User: What chemical problem does this site on the DUF4367 domain-containing protein from Eubacteriales pose for a 70-residue minibinder?

Target: MVLMTTLSLPIALAQQGTAIGLPSPIFEATAEEAAKASGTFGAKLPEGAMDISYSYIKGKDRPVIFQVIFTWEEAKCSIRVFKGTQIEDLSGMFYPWAYDEEITIGVYPSHVMYNEGEVGVVIWYDEHNELVYNASIEGDVTLEKLMDLAIVNTK

Starting binder: MKIVEMGLSASSADLINRQLGGAKARIFAVLDDDDEIDEVIIVFDNGSVTRLSSDEFVDFILGKIPVEPQ

In silico complex, binder last:
Amino acid sequence: MVLMTTLSLPIALAQQGTAIGLPSPIFEATAEEAAKASGTFGAKLPEGAMDISYSYIKGKDRPVIFQVIFTWEEAKCSIRVFKGTQIEDLSGMFYPWAYDEEITIGVYPSHVMYNEGEVGVVIWYDEHNELVYNASIEGDVTLEKLMDLAIVNTK
Amino acid sequence: MKIVEMGLSASSADLINRQLGGAKARIFAVLDDDDEIDEVIIVFDNGSVTRLSSDEFVDFILGKIPVEPQ
């Protein structure tokens, strides 16, 4: 007997139509919609940010992640914001880091990791609001650029 | 229960492809009775199959857990 799920899957998928309207855990949104869905304040962007795209990433029993993707200083950047109680790296960036330090940005516990000129992440934790921020740069990264992304969101 | 192929924009596909590390795969959503994603099935070109809960798949997208073909 052929398994019904196996036989049904190819036929049903062939009849689903376009990728538009198919389910996804990543929801394209406005800044306001993504902030509301995630229960965060969203993120502020540095001057000169371009090609801005907001979304939120939703599972079932985990905090919803606010996400903004943009081009800045000719590099691909992202900021992810989510409810949490400690520094947590949800950047999706796994590299052997040449610079990898826990620091304080303003009053916020922070973690900075980067390979200069290639890729970097800065993470900070707003303990008062219980919000965790991950900002990343893929491209010509410097410590100064990572700090600028954090500073616009810590004021 | 419904199983459908996941719908991804170009930018969303880029995020997932980064975490797949260049492996070729088809990604399917298992929907619950409210049409929300309950599980995700990743079918790799080599025939291996990985099944994740909705939250595990989000963790995979976020780089918290790896998924590789066998």

Advisor: The site mixes grease with charge. The target offers a proline-rich loop, P23, S24 and P25, and nonpolar strand residues such as I26, I65 and I69, alongside acidic E28 and E138 and basic K60, R62 and K76. A binder has to cover the nonpolar surface while accommodating both signs of charge. Every structure and outcome here comes from computation, with nothing measured in an assay.

User: What does M6Y do to the binder?

Advisor: Predicted affinity is much lower. The binder's loop residue M6 rests against target S24 and P25, whereas the mutant cannot be placed reliably. A rigid ring may not fit where flexible methionine does.

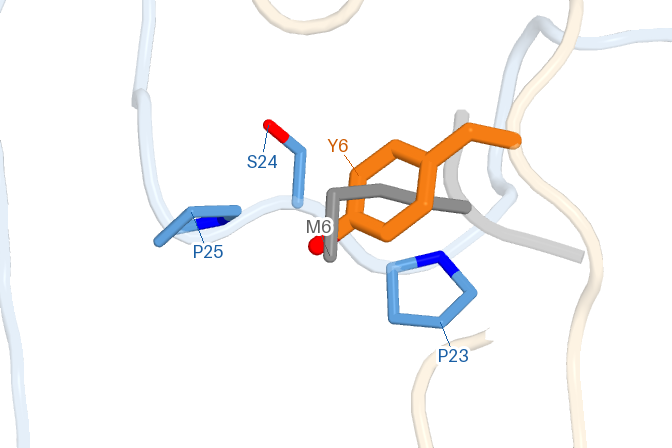
M6Y laid onto the earlier pose near P23, S24 and P25, with the old side chain gray, the new one orange and target residues blue. In every panel, a dashed line is a polar contact in that particular model; some don't hold up in repeat predictions, and the text doesn't count them.

User: And L15I?

Advisor: It gives higher predicted affinity and becomes the baseline. Both side chains, in the first helix, touch target I69. Isoleucine branches closer to the backbone and may fit more snugly, though the contacts show no difference.

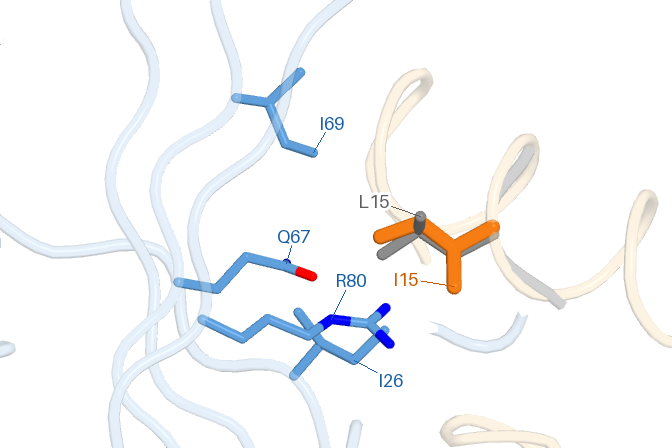
L15I with target I26, Q67, I69 and R80.

User: What about S12D, in the same helix?

Advisor: Predicted affinity is lower. Serine lies against target I26 and hydrogen-bonds to target E28. Aspartate keeps the packing but replaces that bond with a negative charge near E28, which may be unfavorable in this baseline.

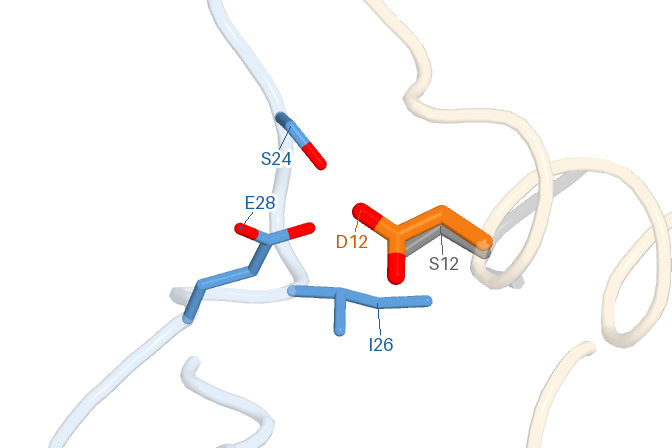
S12D with target S24, I26 and E28.

User: How does D38Q fare?

Advisor: Its predicted affinity is far lower. D38, on the binder's third strand, forms a salt bridge with target K60, while neutral glutamine finds no lasting partner. Binder D32 also loses its bridge to K60, and D55 its bond to the target's D61 backbone. Despite some new packing by the second helix, the grip on this loop seems to loosen.

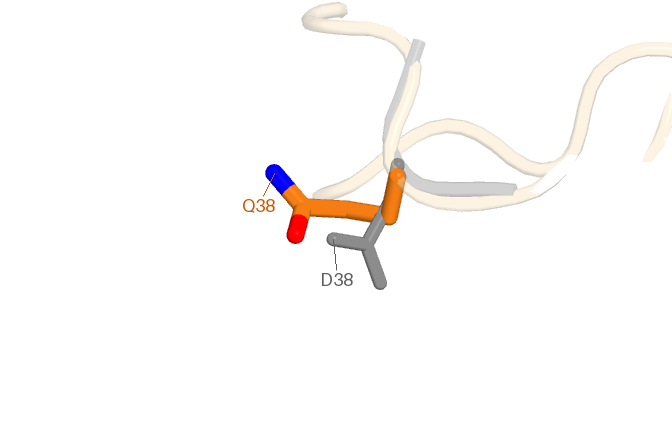
D38Q with the old binder laid onto the new pose and no target residue close enough to draw.

User: What happens with M6F?

Advisor: Predicted affinity is again much lower, with no dependable pose to replace methionine's contacts with target S24 and P25. Since phenylalanine behaves like tyrosine, the ring is a likelier culprit than the hydroxyl.

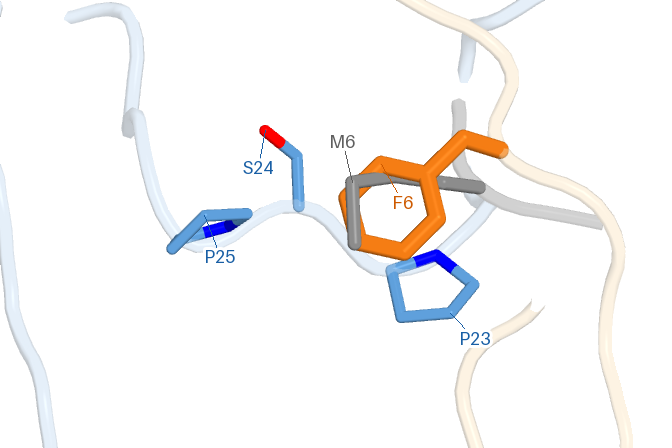
M6F laid onto the earlier pose near target P23, S24 and P25.

User: And L31M?

Advisor: Predicted affinity is about the same, so the baseline stays. From the second strand, either residue leans on target P23, which appears to accept both nonpolar shapes.

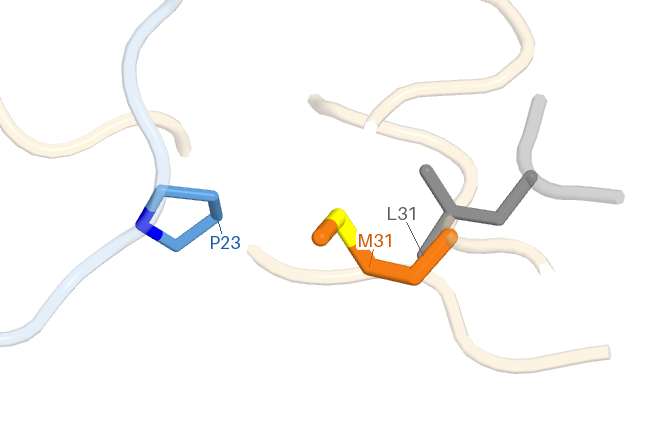
L31M with target P23.

User: What does S12V do?

Advisor: This mutant has lower predicted affinity. Valine still touches target I26 but cannot hydrogen-bond to E28. Binder I15 gains contact with I26, while L62 loses target R80. Extra nonpolar bulk apparently brings no net benefit here.

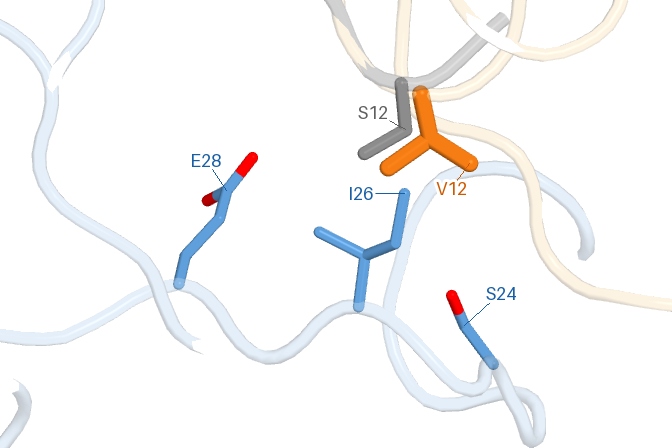
S12V with target S24, I26 and E28.

User: What about L8F?

Advisor: Predicted affinity is higher, and the mutation joins L15I in the baseline. Leucine in this loop only grazes target S24, whereas phenylalanine settles against it, plausibly because the broad ring covers more surface. Binder S54 also picks up contact with target K60.

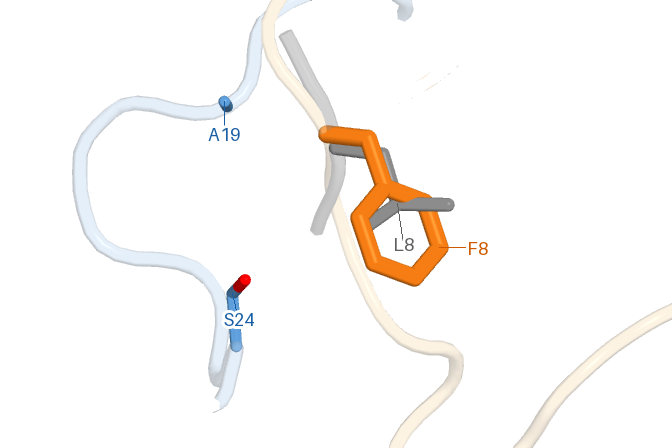
L8F with target A19 and S24.

User: How does S12D behave on this baseline?

Advisor: This time predicted affinity is essentially unchanged, and serine stays. Aspartate keeps target I26 and again loses the bond to E28, but the close approach of like charges is absent. Binder S54 lets go of target K60. That hydrogen bond is evidently not always needed, and the cost of replacing serine seems to depend on context.

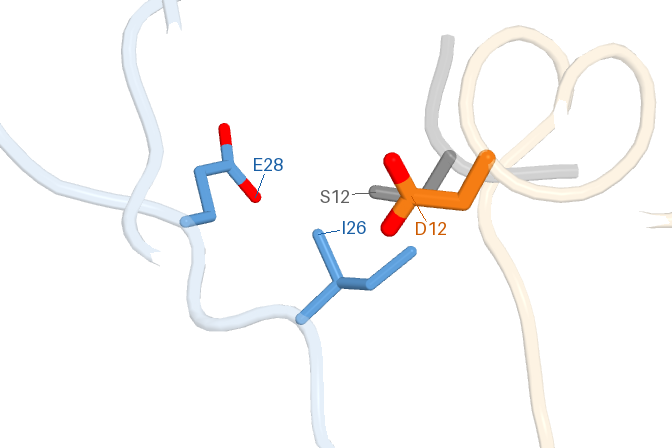
S12D with target I26 and E28.

User: And R18E?

Advisor: Reversing the charge makes predicted affinity lower. Arginine, in the first helix, sits near the target's positive R80, but it also packs against M93 and forms a salt bridge with E138. Glutamate loses both interactions and puts like charge beside E138, which probably outweighs any relief near R80.

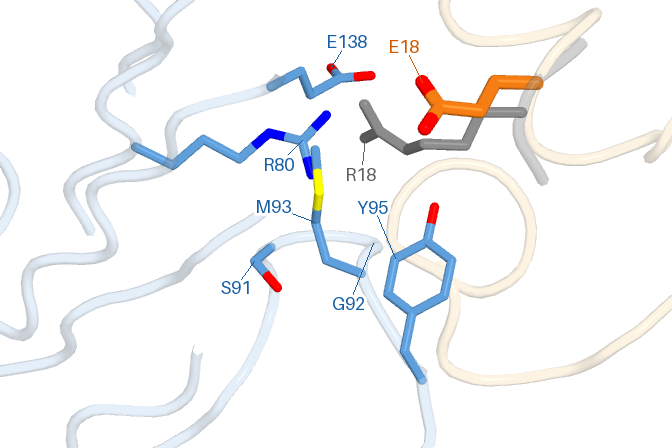
R18E with target R80, S91, G92, M93, Y95 and E138.

User: What does S11D do?

Advisor: Predicted affinity holds about level, so it is not kept. Serine only brushes target E28, S53 and I69. Aspartate contacts I69 and forms a salt bridge with target K76, but the cost of pulling water off the charges may cancel the gain.

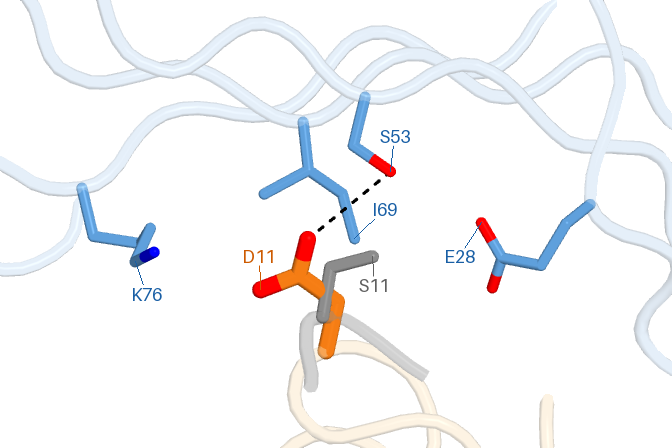
S11D with target E28, S53, I69 and K76.

User: How about V40A?

Advisor: Predicted affinity is higher, making this the new baseline. Neither residue, on the third strand, has a persistent target contact. Elsewhere, binder M6 moves from target P25 to P23, I61 gains P25, and S54 loses K60. The smaller side chain may let the binder settle differently around the prolines, an indirect effect.

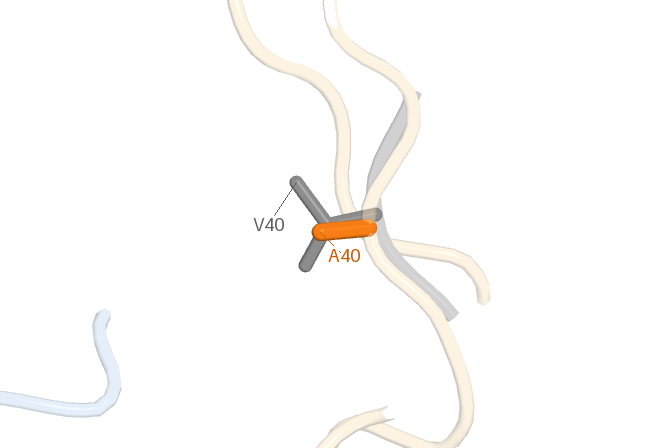
V40A, with no target residue close enough to draw.

User: What happens with L62K?

Advisor: Predicted affinity is far lower. Leucine, in the second helix, nestles against target I65, R80 and L90, and shares a backbone hydrogen bond with G92. Lysine keeps I65 but bonds to the target's D61 and P63 backbone and, through its own backbone, to R80. The pose shifts, and binder M6 and G7 lose target P23. A positive charge probably suits this largely nonpolar patch poorly.

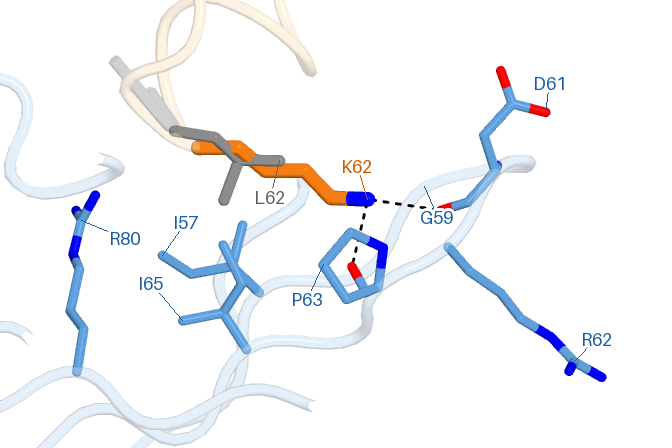
L62K with the old binder laid onto the new pose, near target I57, R62, I65 and R80.

User: And F8H?

Advisor: The mutant's predicted affinity is much lower. Phenylalanine lies against target S24, but histidine yields no trustworthy pose. With leucine also workable here, nonpolar character seems to matter more than simply having a ring.

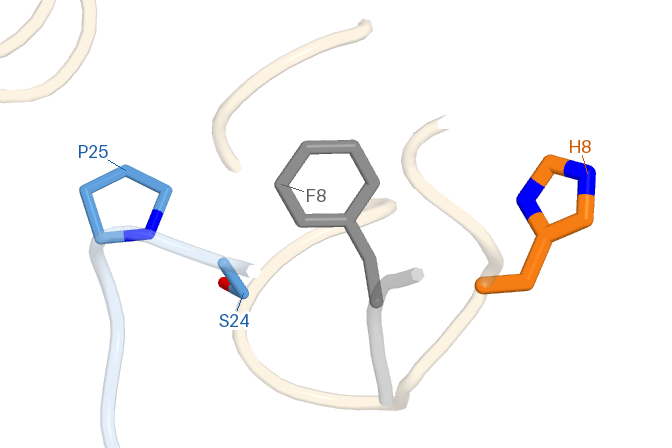
F8H laid onto the earlier pose near target S24 and P25.

User: What about G7I?

Advisor: It leaves predicted affinity far lower. Glycine's backbone hydrogen-bonds to that of target P23. Isoleucine touches target L22 instead, and binder M6 slips from P23 to P25. The branched side chain likely obstructs the close backbone approach that glycine allows.

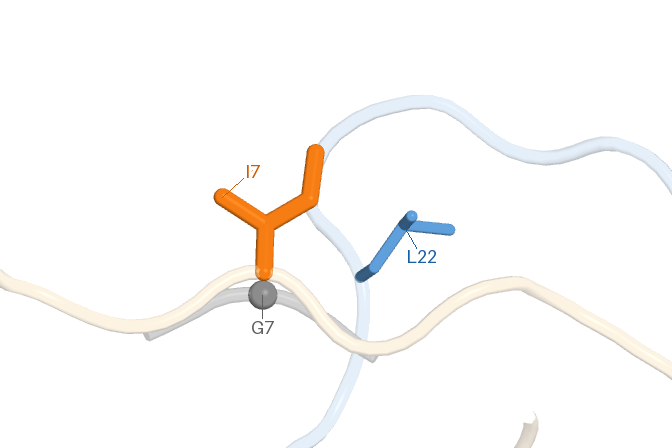
G7I with the old binder laid onto the new pose, near target L22.

User: How does D55E fare?

Advisor: Predicted affinity is lower, so aspartate stays. From the second helix, D55 bonds to the backbone of target K60 and D61, despite D61's like charge. Glutamate keeps the K60 bond and gains a salt bridge with target R62, but loses the D61 bond. Binder I37, V58 and L62 also lose target P25, I57 and R80, respectively, suggesting that the extra length disturbs the wider fit.

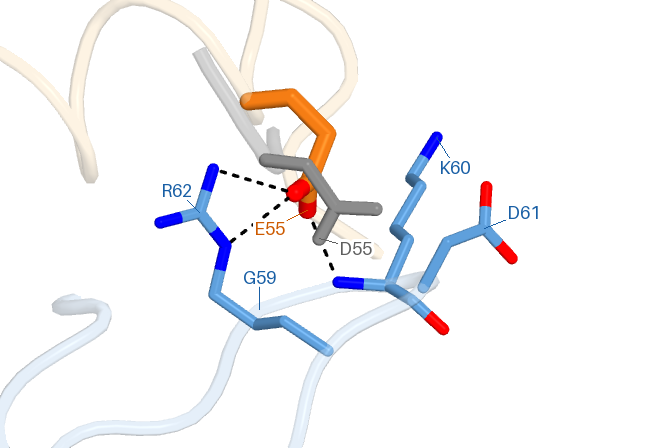
D55E with target G59, K60, D61 and R62.

User: Which design comes out best overall?

Advisor: L8F/L15I/V40A, whose predicted affinity is much higher than the starting binder's and whose interface is modelled with confidence.

Final binder: MKIVEMGFSASSADIINRQLGGAKARIFAVLDDDDEIDEAIIVFDNGSVTRLSSDEFVDFILGKIPVEPQ

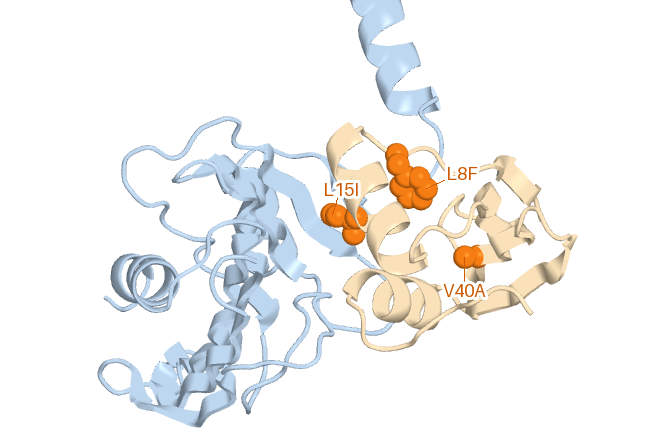
The final complex, with the target pale blue, the binder pale orange and the mutated side chains as orange spheres.

User: So what does this target want from a binder?

Advisor: Along the target's proline loop, the predictions favor flexible methionine at binder position 6, glycine at 7 and phenylalanine at 8, with leucine or methionine at 31. They also favor a small alanine at 40, which makes no steady contact itself. Against the target's strands, they prefer isoleucine at 15 and leucine at 62, and nothing tried improves on serine at 12.

For charge, they favor binder R18 facing target E138, D38 paired with target K60, and the short D55 reaching the backbone of that same target loop.

They disfavor aromatic rings at binder position 6, bulk at 7, histidine at 8, valine at 12, glutamate at 18 or 55, loss of charge at 38 and lysine at 62. A new salt bridge alone does not guarantee higher predicted affinity, and the gains here all come from reshaping nonpolar side chains.